The nanobody covered a patch of its target where a short N-terminal strand lay beside helices, with hydrophobic side chains in the middle and polar ones around the rim. The target was a RelE/ParE family toxin from a type II toxin-antitoxin system of Acidobacteriota.

Target sequence: MRRIVFSAEAKSDIRAIPQHIAMNILAAIHRFAEHGIGDVKELRGEAGEKRLRVGDYRVRFTEEHPQTLHIHTVRNRKDAYR

Starting nanobody: EVQLVESGGGLVQPGGSLRLSCAASGVTSGDNYMGWFRQAPGKGREFVATHYLSRSDGRTNYADSVKGRFTISRDNAGNSVYLQMNSLRAEDTAVYYCLFFRFINEDTLEFRIYWGQGTQVTVSS

Computed backbone of the complex, before any changes:
Amino acid sequence: MRRIVFSAEAKSDIRAIPQHIAMNILAAIHRFAEHGIGDVKELRGEAGEKRLRVGDYRVRFTEEHPQTLHIHTVRNRKDAYR
Amino acid sequence: EVQLVESGGGLVQPGGSLRLSCAASGVTSGDNYMGWFRQAPGKGREFVATHYLSRSDGRTNYADSVKGRFTISRDNAGNSVYLQMNSLRAEDTAVYYCLFFRFINEDTLEFRIYWGQGTQVTVSS
Repeated sequence: MRRIVFSAEAKSDIRAIPQHIAMNILAAIHRFAEHGIGDVKELRGEAGEKRLRVGDYRVRFTEEHPQTLHIHTVRNRKDAYR
Repeated sequence: EVQLVESGGGLVQPGGSLRLSCAASGVTSGDNYMGWFRQAPGKGREFVATHYLSRSDGRTNYADSVKGRFTISRDNAGNSVYLQMNSLRAEDTAVYYCLFFRFINEDTLEFRIYWGQGTQVTVSS
């Protein structure tokens, strides 16, 4: 299973989300890290950033070395249009 | 190591009731949650209910689709949770998974998730 590391911003994002939604998101990240399962899209750009979709939320992350997921932000997709 | 055992699934008619049980073993003290997710055929796993197990805060949460019909509760002496499911509908048909969620370090959001094997609930006339 890949290691999951959260940025300071991602931690702040998660703490602001209602508990049951946050737990659903964390469970989805865990399933992706463990099994490669999830609705993942590669984002435009040179950084290799990807986005895991969990309901109305988007988890932006990178895969650093084969064994680490670095979680950058967790945002409601409606906020991404603003 | 944390191990989870679900029980109580089965076949029931619409409007009926079932009670699911989940027992956790290998649990250490800490900031722990237990709860239920479900997965209907051809669909993703969805949240149903959670119970915070801390002595200072026994908060529960429910998915909107089950509020008023399902009740999560816990065993005061142990690490078991129960899901009382009333007024069951065909759309409640799914495999129900017990979940144990533990924060190892809240400052870094280091956590562990453990899933049960699942118990089938079928609501059919």

All structures were computed, and every verdict on binding was a prediction from a modelled interface, not a measurement. Numbering ran sequentially along each chain, with no antibody scheme.

At the start, the binder's CDR3 lay across target Phe6, Leu26 and His30, while CDR1, CDR2 and the framework met the stretch from target Gln19 to Asn24. Each variant was compared with the parent sequence, meaning the best design up to that point.

## Variant 1: positions 107, 111 and 113

The binder mutations were aspartate 107 to glutamine, phenylalanine 111 to valine and isoleucine 113 to serine. The Asp107 backbone had hydrogen-bonded to target Lys11, Phe111 had rested against target Phe6, Leu26 and His30, and Ile113 against target Ala27 and His30. The variant was predicted to bind more weakly. No reliable pose emerged, but the smaller side chains probably covered less hydrophobic surface.

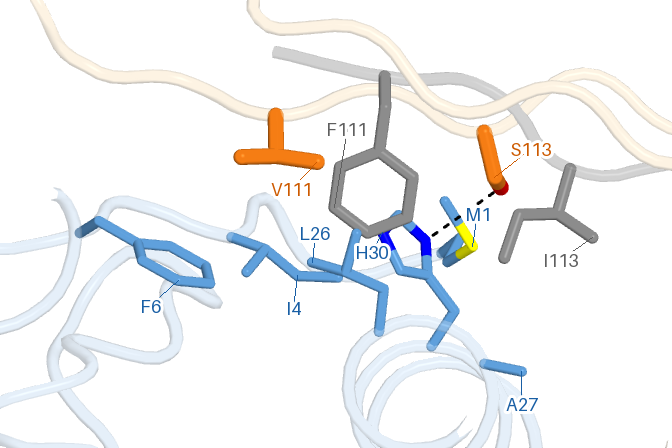
Phenylalanine 111 to valine and isoleucine 113 to serine, with old side chains gray, new ones orange, and target residues including Phe6, Leu26 and His30 blue. Throughout, dashed lines are the polar contacts of just the one model drawn; the text follows the consensus of the predictions, so the two can differ.

## Variant 2: positions 52 and 59

In CDR2, tyrosine 52 went to phenylalanine and arginine 59 to leucine. Neither had touched the target consistently. The pair was predicted to be damaging. The binder could not be placed with confidence, and the contacts offered no explanation.

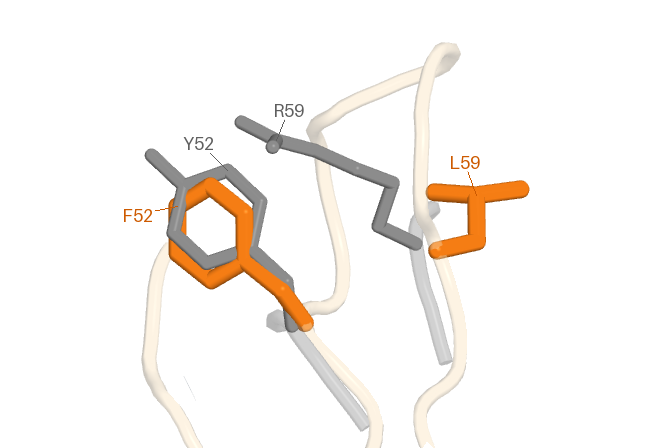
Tyrosine 52 to phenylalanine and arginine 59 to leucine on the parent's pose, with no target residue close enough to draw.

## Variant 3: positions 108, 111 and 113

This variant changed threonine 108 to glutamate, phenylalanine 111 to alanine and isoleucine 113 to valine. Thr108 had only grazed target Phe6 and Lys11, while the other two covered target Phe6, Leu26, Ala27 and His30. Weaker binding was predicted. The pose was uncertain, though lost hydrophobic packing was again a plausible cause.

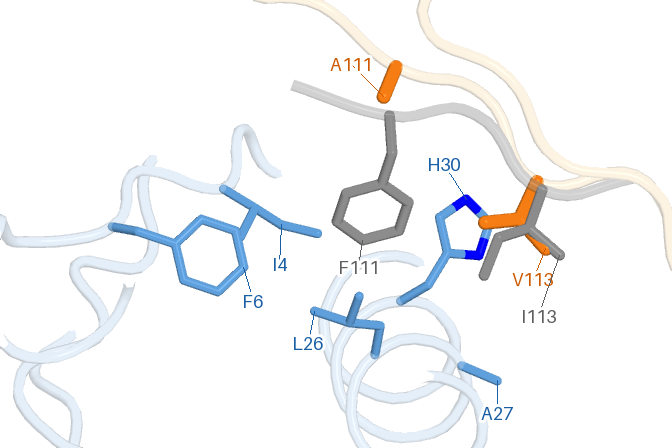
Phenylalanine 111 to alanine and isoleucine 113 to valine on the parent's pose, near target Phe6, Leu26, Ala27 and His30.

## Variant 4: positions 50, 101 and 107

Threonine 50 to tyrosine came with phenylalanine 101 to aspartate and aspartate 107 to glutamate. Thr50 had touched target Met23, Phe101 target Met23 and Leu26, and the Asp107 backbone target Lys11. The set was predicted to be severely damaging. No dependable pose resulted, but crowding or a buried charge beside the methionine could have been responsible.

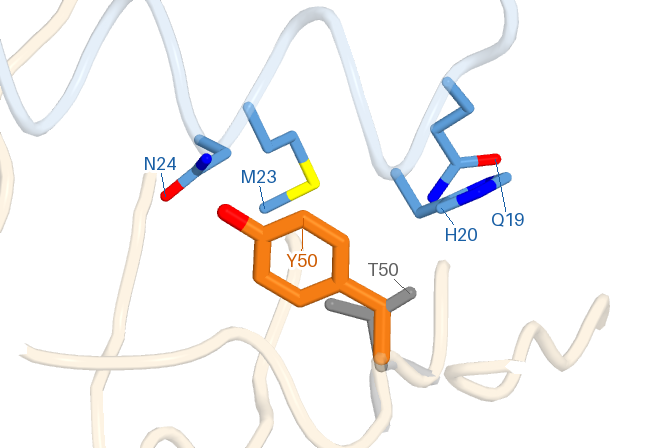
Threonine 50 to tyrosine on the parent's pose, beside target Gln19, His20, Met23 and Asn24.

## Variant 5: positions 33 and 106

Tyrosine 33, which lay against target Gln19 and Met23, was mutated to lysine, and glutamate 106, whose backbone bonded to target Arg15, to aspartate. This nanobody was predicted to bind more weakly. Its placement was unresolved, although a charged lysine may have been a poor neighbour for the target's methionine.

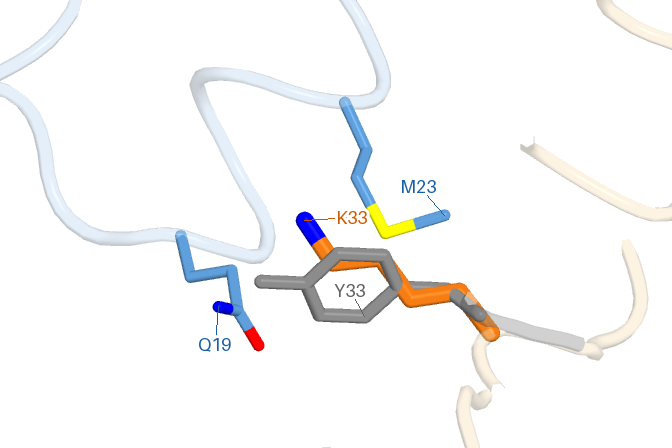
Tyrosine 33 to lysine, with target Gln19 and Met23.

## Variant 6: positions 33, 101 and 103

The mutations were tyrosine 33 to tryptophan, phenylalanine 101 to leucine and phenylalanine 103 to isoleucine. Tyr33 had contacted target Gln19 and Met23, Phe101 target Met23 and Leu26, and Phe103 target Leu26. Together they were predicted to be advantageous, and the variant became the parent sequence.

Trp33 kept the old packing and added a hydrogen bond to the backbone of target Gln19. Leu101 retained its partners, while Ile103 only brushed target Leu26. Binder Tyr52 and Leu99 now reached target Gln19 and Met23, respectively. The binder may have settled more snugly against the helix, but no single mutation could be credited.

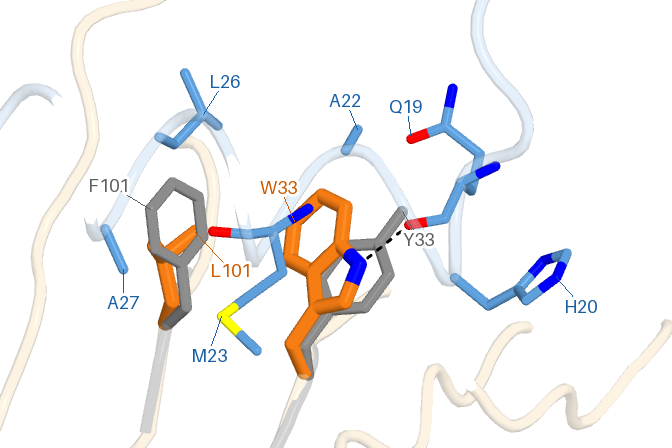
Tyrosine 33 to tryptophan and phenylalanine 101 to leucine near target Gln19, Met23 and Leu26, with the old binder laid onto the new pose.

## Variant 7: positions 50, 52 and 109

Here threonine 50 went to asparagine, tyrosine 52 to valine and leucine 109 to isoleucine. Thr50 had met target Met23, Tyr52 target Gln19, and Leu109 target Phe6, Lys11 and Ile14. The combination was predicted to be damaging.

That packing survived, with Asn50 adding target His20 and Ile109 adding target Leu26. However, binder Trp33 lost its hydrogen bond, and the Asp107 backbone switched from target Lys11 to Arg15. The extra packing perhaps came at the cost of fit elsewhere.

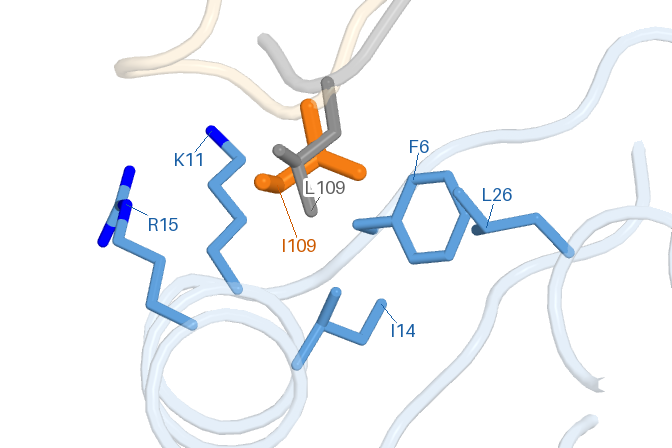
Leucine 109 to isoleucine among target Phe6, Lys11, Ile14, Arg15 and Leu26.

## Variant 8: positions 33 and 52

Tryptophan 33 to leucine was paired with tyrosine 52 to histidine. Both old rings had leaned on target Gln19, and Trp33 had also bonded to its backbone and touched target Met23. The variant was predicted to bind far more tightly and took over as the parent sequence.

Leu33 only skimmed target Met23, as His52 did target Gln19. Binder Asn61 moved from target His20 to pack and hydrogen-bond with Gln19, and the binder's Phe47 backbone bonded to target Asn24. Meanwhile, binder Leu99 left target Met23, and Leu101 left target Leu26. Since the new residues touched so little, the likely benefit was that smaller side chains let the framework reseat on the helix.

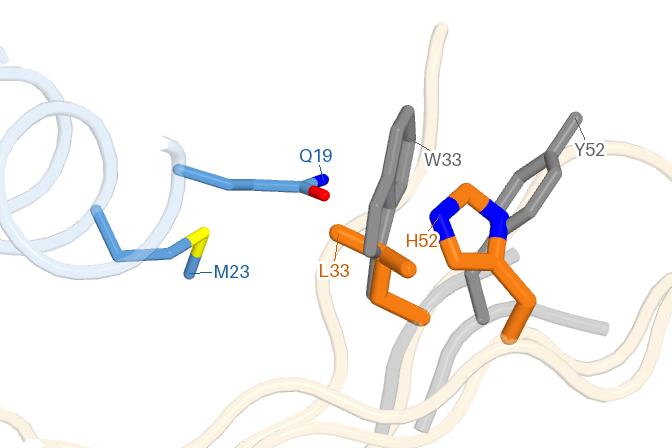
Tryptophan 33 to leucine and tyrosine 52 to histidine near target Gln19 and Met23, with the old binder laid onto the new pose.

## Variant 9: positions 106 and 109

Glutamate 106 was changed to aspartate and leucine 109 to serine. In the new parent sequence, the Glu106 backbone bonded to target Lys11, and Leu109 sat against target Phe6 and Lys11. Much weaker binding was predicted.

Asp106 hardly reached target Lys11. Ser109 made a backbone-to-backbone bond with target Phe6, while binder Thr108 lost its own such bond and its packing on target Val5. Binder Trp115 picked up target Ala27. Without the leucine, the loop may have slipped along the strand.

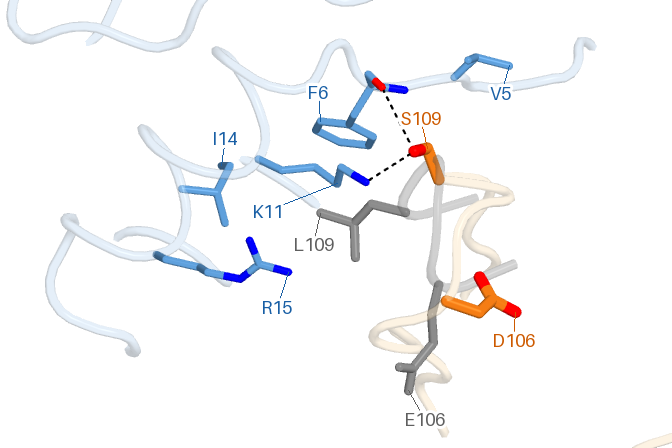
Leucine 109 to serine and glutamate 106 to aspartate, near target Val5, Phe6 and Lys11.

## Variant 10: positions 107 and 109

Aspartate 107 to glutamine accompanied leucine 109 to lysine. Both original residues had contacted target Lys11, and Leu109 also target Phe6. The change was predicted to be highly damaging. There was no trustworthy pose, but a positive charge would probably have sat badly near target Lys11 and Arg15.

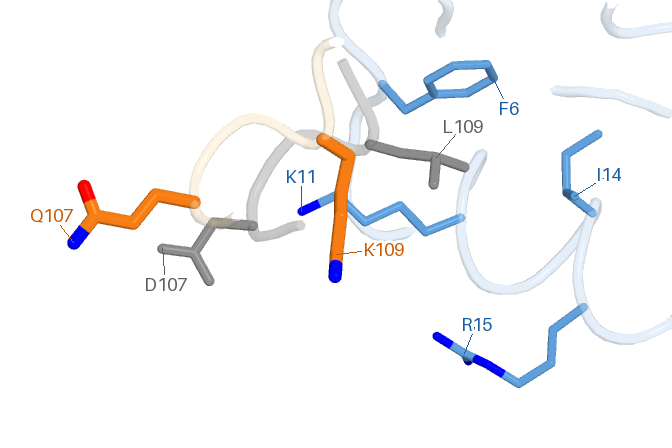
Leucine 109 to lysine and aspartate 107 to glutamine, with target Phe6, Lys11, Ile14 and Arg15.

## Variant 11: positions 102, 103 and 112

This variant took arginine 102 to lysine, isoleucine 103 to phenylalanine and arginine 112 to proline. Only Arg112 had held a steady contact, with target Met1. It was predicted to bind far more weakly. The pose was unsettled; proline, which restricts the backbone and lacks an amide hydrogen, may have distorted CDR3.

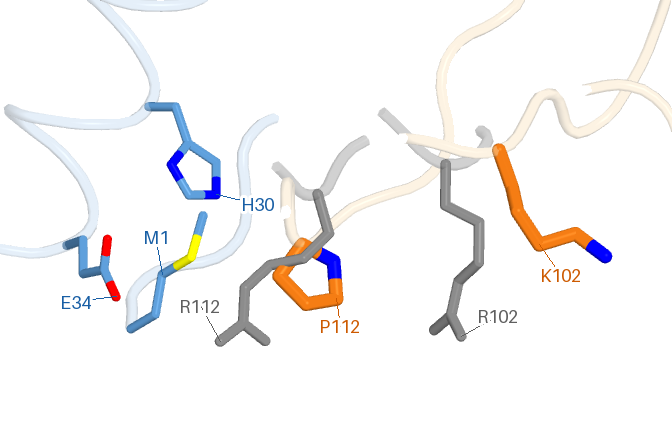
Arginine 112 to proline and arginine 102 to lysine on the parent's pose, with target Met1, His30 and Glu34.

## Variant 12: positions 101 and 111

Leucine 101 went to alanine and phenylalanine 111 to tryptophan. Leu101 had touched target Met23, and Phe111 had nestled among target Ile4, Phe6, Leu26 and His30. The prediction was for much weaker binding. No clear pose was found, but alanine was plausibly too short and tryptophan too bulky.

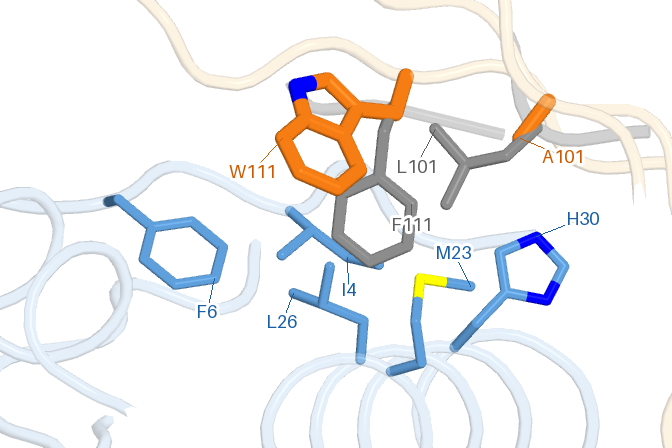
Phenylalanine 111 to tryptophan and leucine 101 to alanine on the parent's pose, near target Phe6, Met23, Leu26 and His30.

## Variant 13: positions 50, 107 and 111

Threonine 50 to serine and aspartate 107 to serine joined phenylalanine 111 to tryptophan. The old residues had met target Met23, Lys11 and the pocket around Phe6, respectively. These mutations were predicted to be very damaging. The binder's position was uncertain, and the recurring tryptophan was a suspect, though never tested alone.

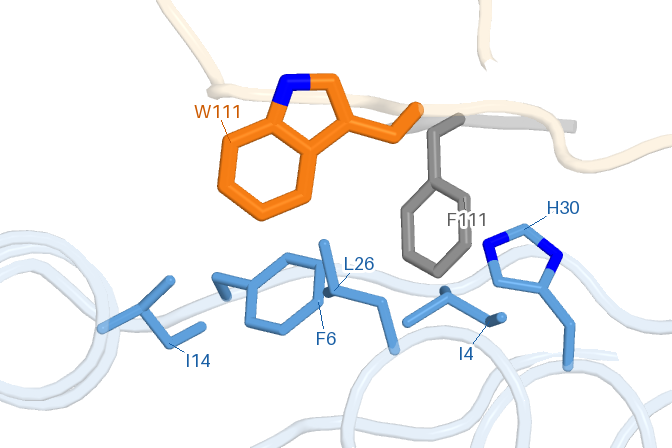
Phenylalanine 111 to tryptophan among target Ile4, Phe6, Ile14, Leu26 and His30.

## Variant 14: positions 101, 103 and 112

Leucine 101 and isoleucine 103 both reverted to phenylalanine, alongside arginine 112 to proline. Leu101 had contacted target Met23 and Arg112 target Met1, while Ile103 had no steady partner. Binding was predicted to be far weaker. Without a reliable pose, the restored rings and the proline both remained possible causes.

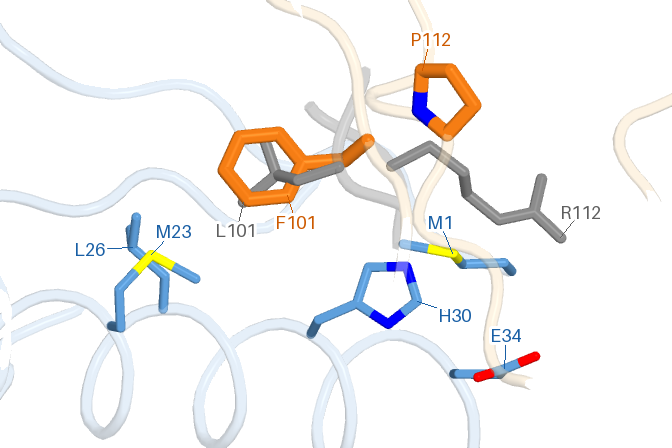
Leucine 101 to phenylalanine and arginine 112 to proline on the parent's pose, near target Met1, Met23, Leu26 and His30.

## Variant 15: positions 107 and 109

Aspartate 107, whose backbone bonded to target Lys11, was mutated to asparagine, and leucine 109, which lay on target Phe6 and Lys11, to tyrosine. The result was predicted to bind more weakly.

Asn107 kept the bond. Tyr109 kept the packing, extended it to target Ile14 and Arg15, and hydrogen-bonded to that arginine. Binder Glu106 lost its bond to target Lys11, suggesting that the larger ring displaced the loop.

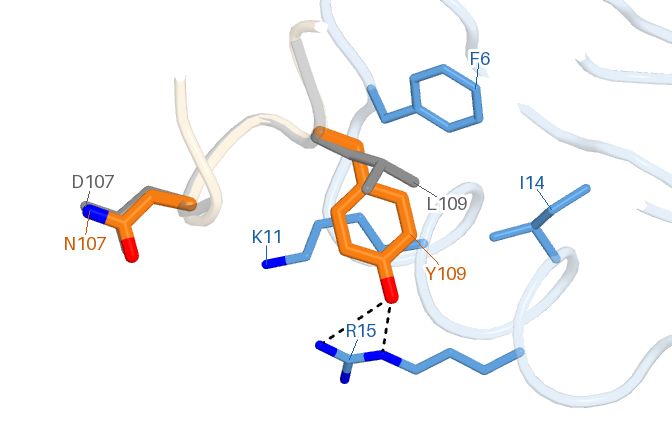
Leucine 109 to tyrosine and aspartate 107 to asparagine, with target Phe6, Lys11, Ile14 and Arg15.

## Variant 16: positions 109 and 111

Leucine 109 to serine was combined with phenylalanine 111 to tryptophan. Between them, the old side chains had covered target Ile4, Phe6, Lys11, Leu26 and His30. The pair was predicted to be strongly damaging.

Ser109 touched and hydrogen-bonded to target Lys11 but left Phe6, and Trp111 kept only target Phe6 and Leu26. Binder Leu101, Glu106 and Thr108 also lost contacts, although Trp115 gained target Ala27. Altering both hydrophobic anchors probably unseated CDR3.

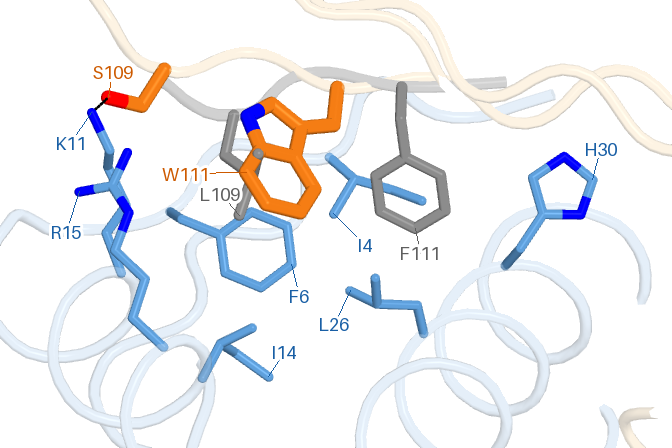
Phenylalanine 111 to tryptophan and leucine 109 to serine, near target Phe6, Lys11, Leu26 and His30.

## What the predictions favored

Variant 8 was the best overall and was predicted to bind far more tightly than the start. It carried tyrosine 33 to leucine, tyrosine 52 to histidine, phenylalanine 101 to leucine and phenylalanine 103 to isoleucine.

Final sequence: EVQLVESGGGLVQPGGSLRLSCAASGVTSGDNLMGWFRQAPGKGREFVATHHLSRSDGRTNYADSVKGRFTISRDNAGNSVYLQMNSLRAEDTAVYYCLFLRIINEDTLEFRIYWGQGTQVTVSS

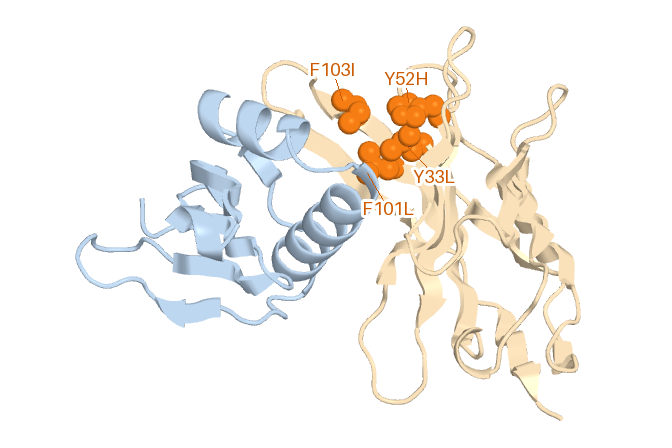
The final complex, with the target pale blue, the binder pale orange and side chains that differ from the start as orange spheres.

The predictions favored a CDR3 with well-fitted hydrophobic anchors: Leu109 on target Phe6 and Lys11, Phe111 among target Ile4, Phe6, Leu26 and His30, and Ile113 on target Ala27 and His30. Backbone hydrogen bonds from binder positions 106 to 108 secured the loop to target Lys11 and Phe6, and binder Glu110 formed a salt bridge with target Arg3.

Along the helix, they favored surrounding target Met23 with binder Phe37, Phe47, Thr50 and Leu101, with a polar Asn61 facing target Gln19 and moderately sized side chains at binder positions 33, 52, 101 and 103. They disfavored variants that shrank or enlarged Phe111, replaced Leu109 or Thr50, put a charge beside target Met23, or placed proline at 112. Because mutations always came in groups, each of these preferences remained an inference.